Researcher: A tryptophan stands out in the largely helical site on this target, a BC1872 family protein from Paenibacillus.

The target sequence is: MTQIAEVTKELILGMLPCRELDALVGKYVVEETPEIKWYAVNKEETVIHKDFIFQSEADEWLEFDKEHGPERGLKIVRRELYSKYSEDMFDAWAVEERIVELRLQAKYCESLKRVVVGTGEYVGMFDYIHATPAQRCKAALLAVLDL

The starting binder is: GIDLYELDLEELKELDVSEVTKDDLAELMISYGKYYLSGKIESPESYDYYYQMIDVAFEKYDEVEEAEQ

How do they fit together?

Modeller: Every structure and change in binding here is a computer prediction, with nothing measured at the bench. The binder's second helix lies against target residues including that tryptophan, Trp93, along with Glu96, Gln105 and Tyr108. Its third helix meets the target's Met125, Ile129 and Glu110. Each candidate is compared with the parent, the best design so far.

Researcher: What about histidine in place of Lys22, a second-helix residue that just grazes the target's Ala106?

Modeller: It is predicted to impair binding, so lysine stays. The candidate has no reliable placement on the target, and that faint original contact doesn't explain the loss.

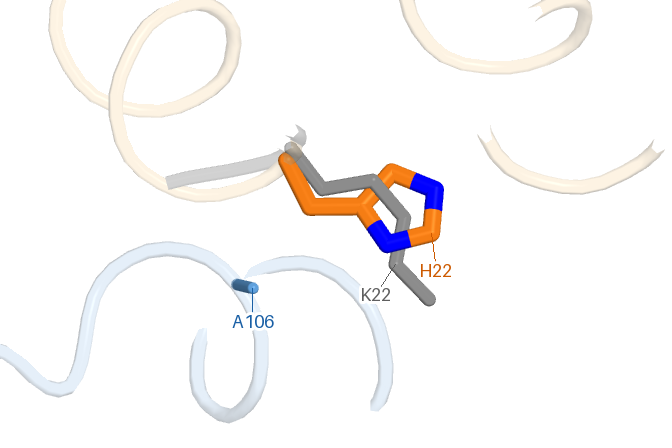
Histidine in place of Lys22 near the target's Ala106, with the old side chain gray, the new one orange and target residues blue. In every panel, a dashed line is a polar contact in that particular model; the text follows the consensus of the predictions, so the two can differ.

Researcher: And phenylalanine in place of Leu28, on the same helix but without a lasting target contact?

Modeller: Predicted binding is about the same, and the mutation is dropped. Phenylalanine doesn't engage the target either, although the binder's Ala26 and Leu37 pick up the target's Cys109 and Trp93, respectively.

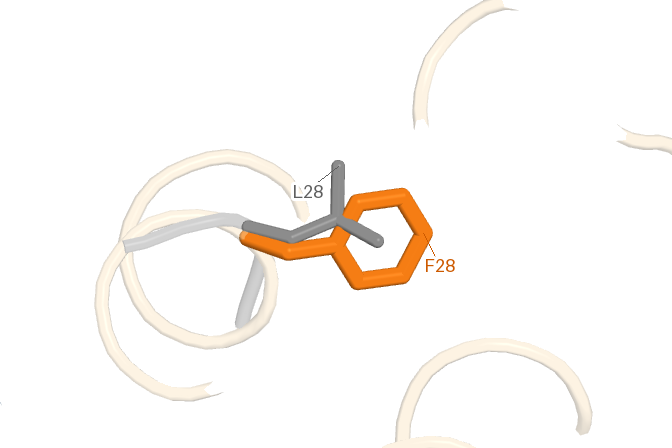
Phenylalanine in place of Leu28, with no target residue near enough to draw.

Researcher: Ser46, on the binder's third helix, also lacks a regular partner. What does glutamate in its place do?

Modeller: The modelled interface improves, making this the parent. Glu46 stays out of contact, but the binder's Ala26 gains the target's Cys109 and its Tyr51 gains Ile129, while its Phe58 leaves Gly124. The benefit is probably indirect, perhaps through how the helices sit.

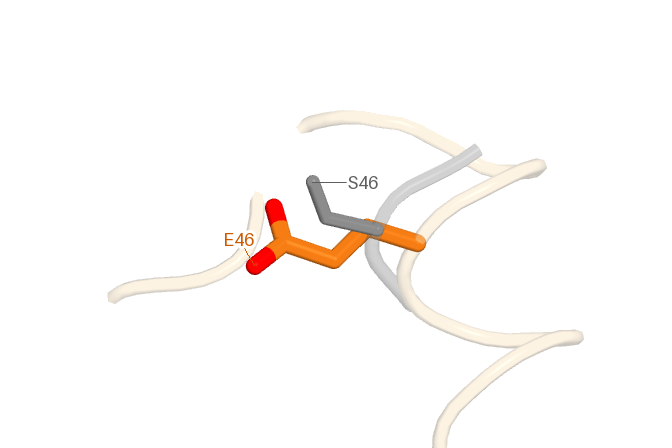
Glutamate in place of Ser46, with no target residue close by.

Researcher: How about glutamate in place of Lys34, which reaches from the second helix to rest on the target's Trp93 and form a salt bridge with Glu97?

Modeller: That candidate is predicted to bind far more weakly and is set aside. Its position is uncertain, but the reversal likely turns attraction into repulsion beside the target's acidic Glu96 and Glu97.

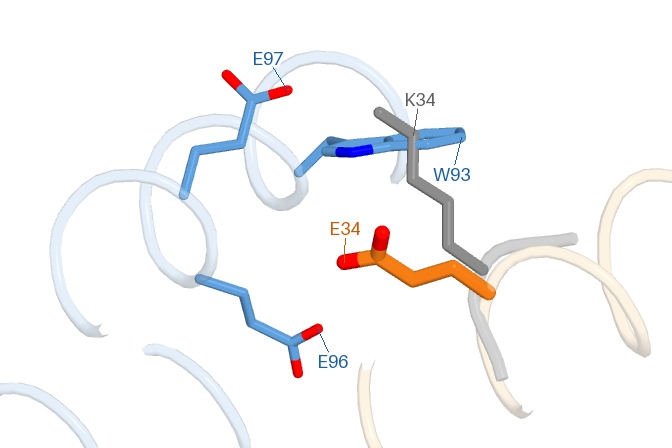
Glutamate in place of Lys34, with the target's Trp93, Glu96 and Glu97.

Researcher: What follows from valine in place of Phe58, whose ring on the third helix meets the target's Lys113 and Met125?

Modeller: The modelled interface deteriorates, so phenylalanine remains. Valine keeps no target contact, and the binder's Tyr51 loses the target's Ile129. It seems too short, and a new salt bridge from binder Glu65 to target Lys113 doesn't compensate.

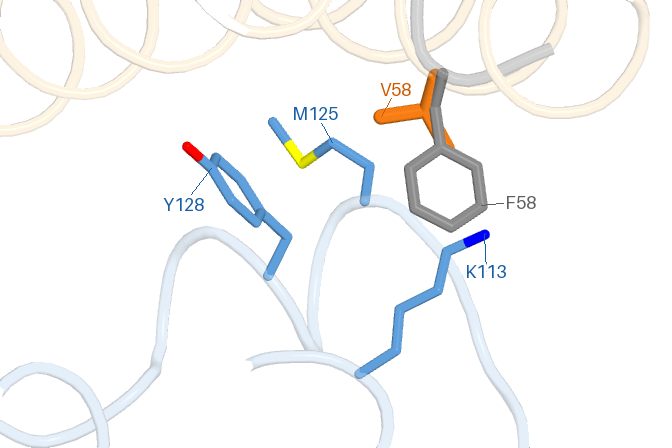
Valine in place of Phe58, with the target's Lys113, Met125 and Tyr128.

Researcher: And glutamate in place of Asp55, which lies against the target's Met125 one helical turn earlier?

Modeller: Expected affinity hardly moves, and the parent stands. Glutamate touches the same methionine with the same charge, so its extra length apparently adds little.

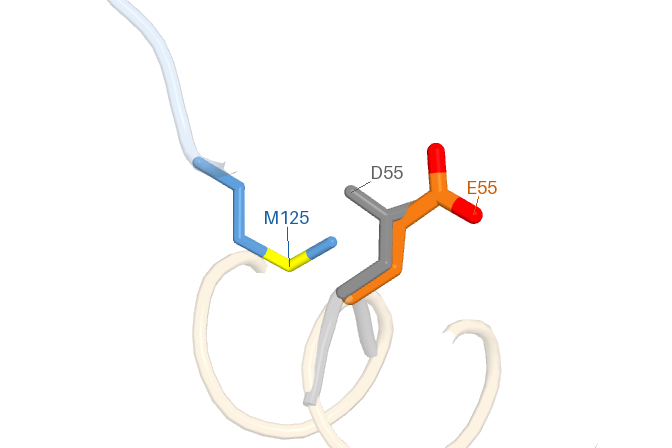
Glutamate in place of Asp55, beside the target's Met125.

Researcher: The third helix holds Glu65 near the target's Glu110, another negative charge. What about glutamine in place of Glu65?

Modeller: Predicted binding is essentially unchanged, so glutamate stays. Glutamine replaces the like-charge pairing with a hydrogen bond to Glu110, which suggests that the repulsion costs little.

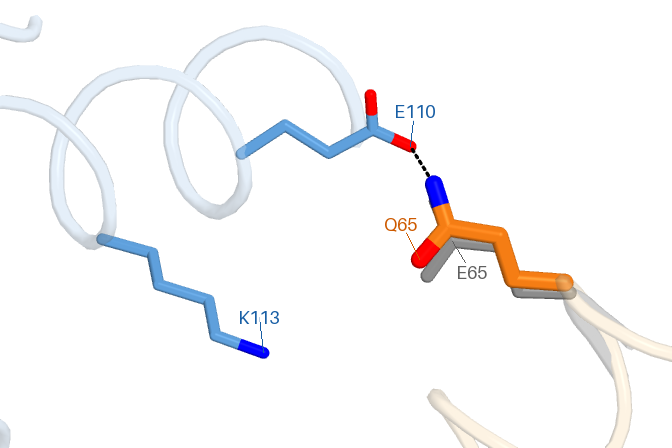
Glutamine in place of Glu65, with the target's Glu110 and Lys113.

Researcher: What about phenylalanine in place of Ile30, which sits on the second helix against the target's Glu96 and Tyr108?

Modeller: It is expected to reduce affinity sharply and isn't kept. No dependable bound arrangement emerges. Both side chains are hydrophobic, so the likely problem is fitting a rigid ring into isoleucine's space.

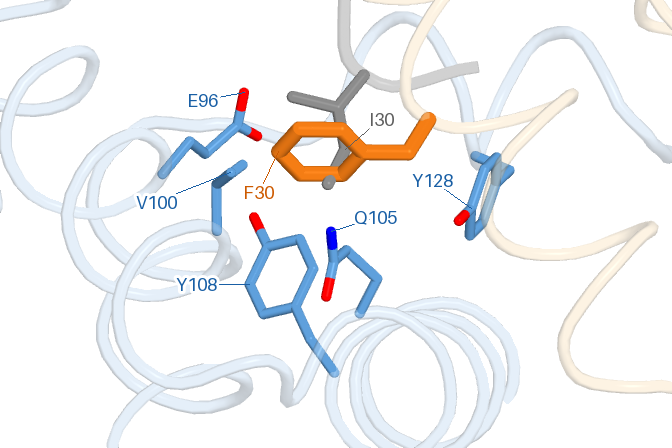
Phenylalanine in place of Ile30, among target residues including Glu96, Val100 and Tyr108.

Researcher: Take two together: asparagine in place of Glu27 on the second helix, and tyrosine in place of Asp62 on the third. Glu27 touches the target's Val100, and Asp62 forms a salt bridge with its Lys113.

Modeller: The pair is predicted to impair binding severely, and neither is retained. The binder can't be placed with confidence. Losing the salt bridge or shortening the side chain beside Val100 could matter, but their effects can't be separated.

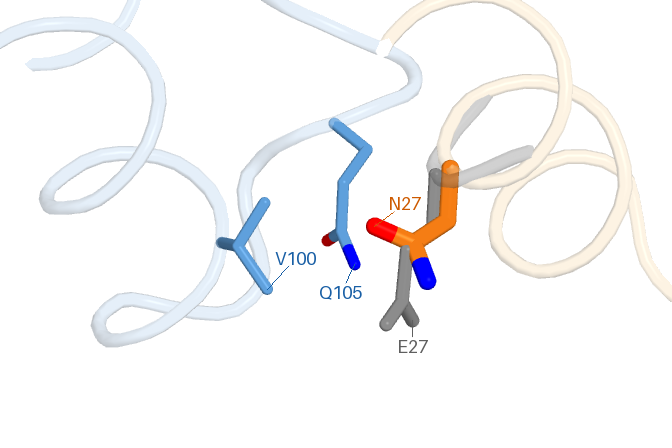
Asparagine in place of Glu27, with the target's Val100 and Gln105.

Researcher: And glutamate in place of Lys40, a loop residue with no consistent target contact?

Modeller: This candidate is predicted to bind more tightly and becomes the parent. Glu40 finds no partner either, so contacts don't explain it. A change in the binder's own charge balance is one possibility.

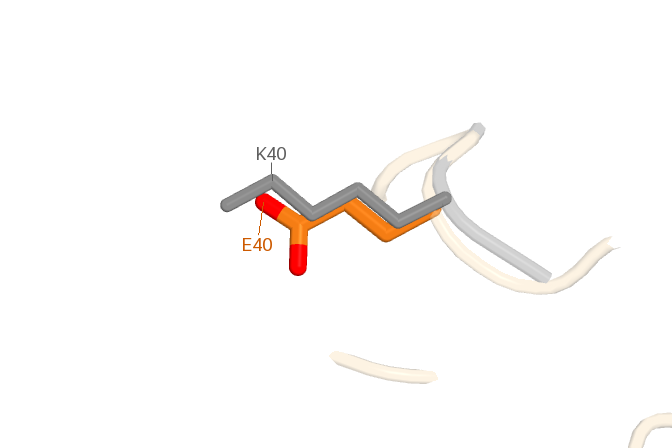
Glutamate in place of Lys40, with no target residue within drawing range.

Researcher: What about phenylalanine in place of Tyr61? That third-helix tyrosine rests on the target's Ala106 and Glu110, hydrogen bonding to Glu110 and to the Ala106 backbone.

Modeller: It is expected to enhance affinity and is carried forward. The ring still meets both residues and adds the target's Cys109. The binder's Ile30 also reaches Cys109, while its Glu27 loses the target's Gln105. This patch may prefer a nonpolar ring, since a hydroxyl's hydrogen bonds don't always repay the cost of removing it from water.

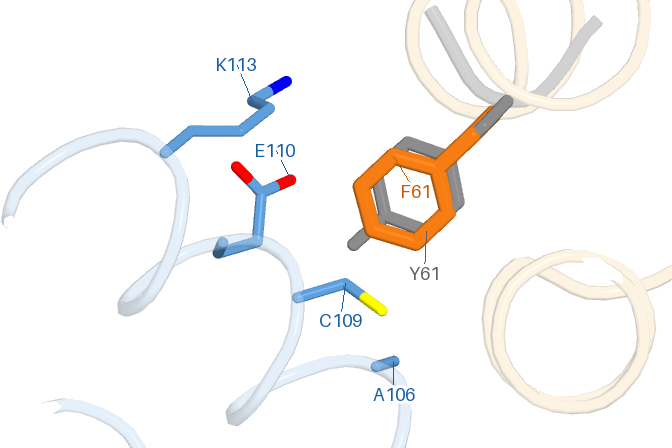
Phenylalanine in place of Tyr61, with the target's Ala106, Cys109, Glu110 and Lys113.

Researcher: Consider proline in place of Asp16, in a loop without steady target contact, together with glutamate in place of Asp55, beside the target's Met125.

Modeller: Together they are predicted to improve binding, and both join the parent. Pro16 makes no lasting contact, and Glu55 still meets Met125. Proline may stiffen the loop, and Glu55 alone is neutral in an earlier parent, but no candidate isolates Pro16, so the credit goes to the pair.

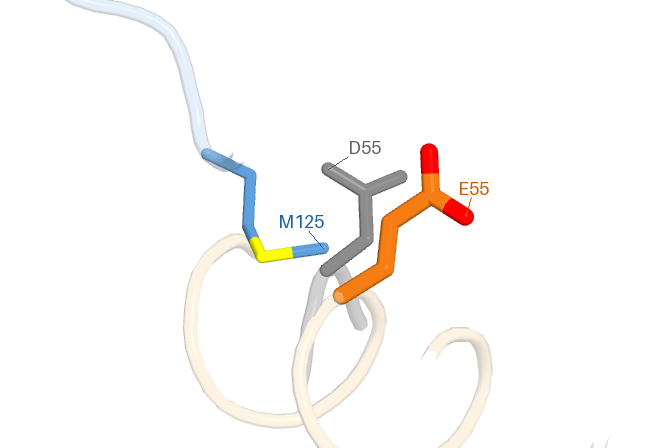
Glutamate in place of Asp55, next to the target's Met125.

Researcher: What happens with arginine in place of Gly33, a second-helix position with no regular target contact?

Modeller: The modelled interface deteriorates greatly, so glycine stays. Arginine lies against the target's Trp93, Tyr128 and Ile129, forms a salt bridge with Glu96 and hydrogen bonds to the Tyr128 backbone. It also approaches the target's positive Arg136. Crowding and repulsion plausibly outweigh the added contacts.

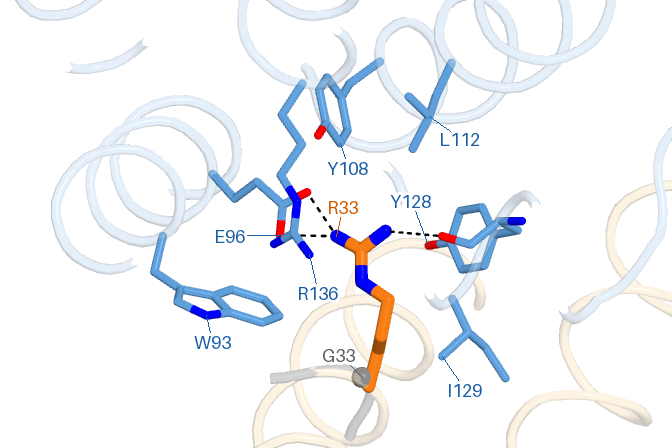
Arginine in place of Gly33, among target residues including Trp93, Glu96, Tyr128 and Arg136.

Researcher: And glutamate in place of Phe58, which in this parent touches the target's Met125 and Tyr128?

Modeller: It is expected to reduce affinity and is discarded. Glutamate meets the target's Phe126 and Tyr128, hydrogen bonding to the latter's backbone, but loses Met125. Valine loses that contact too, suggesting that the methionine needs a large nonpolar partner here.

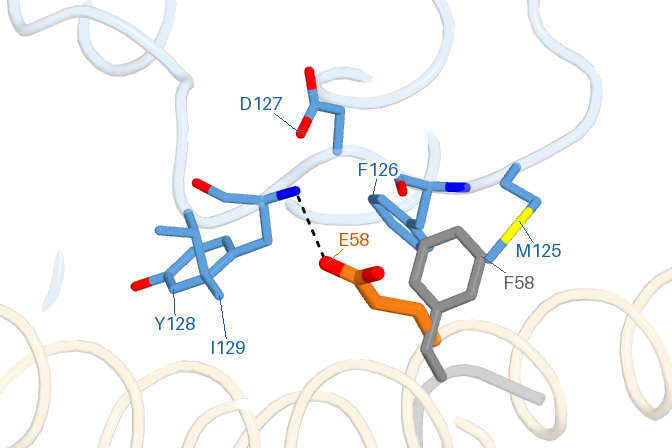
Glutamate in place of Phe58, with target residues including Met125, Phe126 and Tyr128.

Researcher: How about alanine in place of Glu6, a loop residue that doesn't engage the target?

Modeller: Predicted binding holds level, and the parent is unchanged. Alanine has no partner either, so this charge probably matters little to the interface.

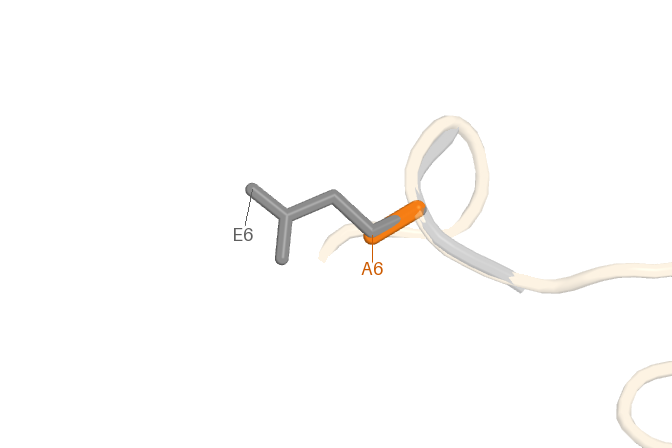
Alanine in place of Glu6, with no target residue nearby.

Researcher: What does phenylalanine in place of Leu28 do in the current parent, where leucine still lacks a target partner?

Modeller: Again the modelled interface is neither better nor worse, and leucine remains. The ring forms no lasting contact, consistent with a position outside the binding face.

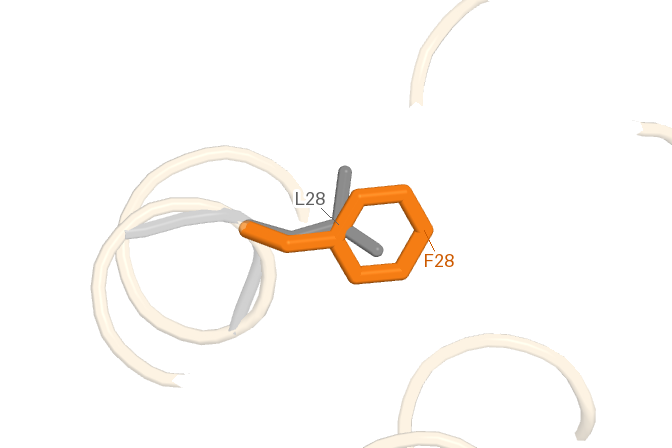
Phenylalanine in place of Leu28, with no target residue close enough to show.

Researcher: What about alanine in place of Lys22, combined with arginine in place of Gly33? The lysine now forms a salt bridge with the target's Glu110, while the glycine has no steady partner.

Modeller: The candidate is predicted to bind more weakly, and neither mutation is kept. Ala22 only brushes the target's Ala106, and the binder's Glu65 settles against Glu110. Arg33 again engages the target's Glu96, Tyr128 and Ile129, close to Arg136. The loss is milder than with arginine alone, so arginine is the likely cause. The contacts don't show why alanine softens it.

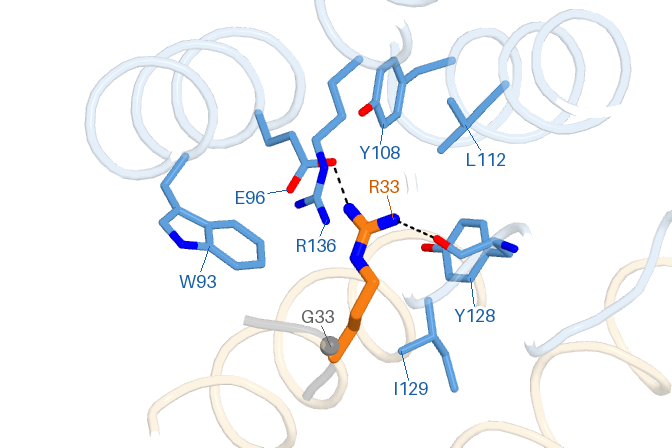
Arginine in place of Gly33, with target residues including Glu96, Tyr128, Ile129 and Arg136.

Researcher: And leucine in place of Ala26, where the second helix meets the target's Gln105 and Cys109?

Modeller: That is predicted to impair binding heavily, so alanine stays. The complex has no reliable arrangement. Presumably the helices approach so closely that a methyl group fits and leucine pushes them apart.

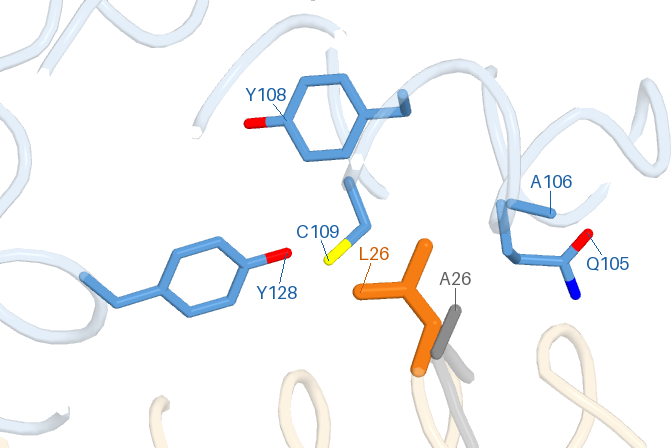
Leucine in place of Ala26, among target residues including Gln105, Tyr108 and Cys109.

Researcher: What about methionine in place of Glu27, which rests on the target's Val100?

Modeller: Expected affinity is about the same, and glutamate is retained. Methionine keeps Val100 and adds the target's Gln105, but the binder's Asp23 loses its packing and backbone hydrogen bond with Gln105. The changes may cancel out.

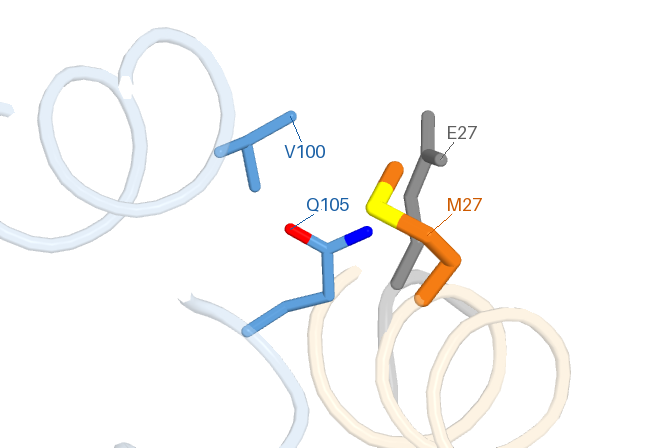
Methionine in place of Glu27, with the target's Val100 and Gln105.

Researcher: Which design comes out best overall?

Modeller: The one carrying Pro16, Glu40, Glu46, Glu55 and Phe61. It is predicted to bind far more tightly than the starting binder, with a confidently modelled interface.

Its sequence is: GIDLYELDLEELKELPVSEVTKDDLAELMISYGKYYLSGEIESPEEYDYYYQMIEVAFEKFDEVEEAEQ

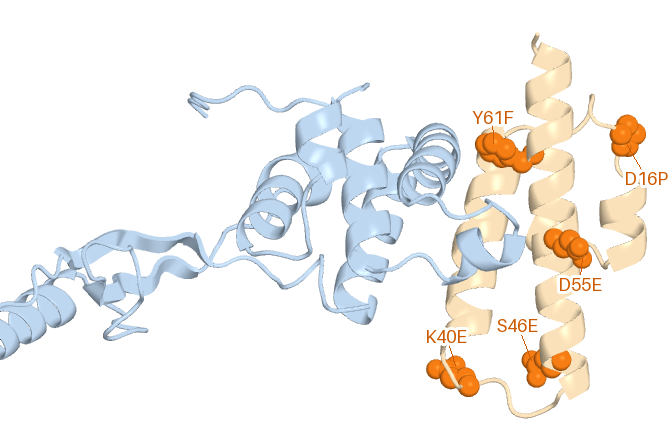
The final complex, with the target pale blue, the binder pale orange and side chains that differ from the start as orange spheres.

Researcher: So what does this target want from a binder?

Modeller: The predictions favor two closely fitting helices. On the binder's third helix, they favor nonpolar rings: Phe58 against the target's Met125 and Tyr128, and Phe61 against its Ala106, Cys109 and Glu110. The binder's Tyr36, Leu37, Tyr51 and Ile54 also cover the target's Met125 and Ile129 patch, though no candidate varies them.

On the binder's second helix, they favor small residues at Ala26 and Gly33, a branched hydrophobic side chain at Ile30, and lysines at positions 22 and 34, near the target's acidic residues. Position 27 accepts glutamate or methionine against the target's Val100. Outside the contact surface, they favor Glu40 and Glu46, plus Pro16 when paired with Glu55 at the interface.

The things to avoid are extra bulk at binder positions 26, 30 and 33, negative charge at 34, and a short or acidic residue at 58. In these models, a snug fit appears to count for more than extra hydrogen bonds or salt bridges.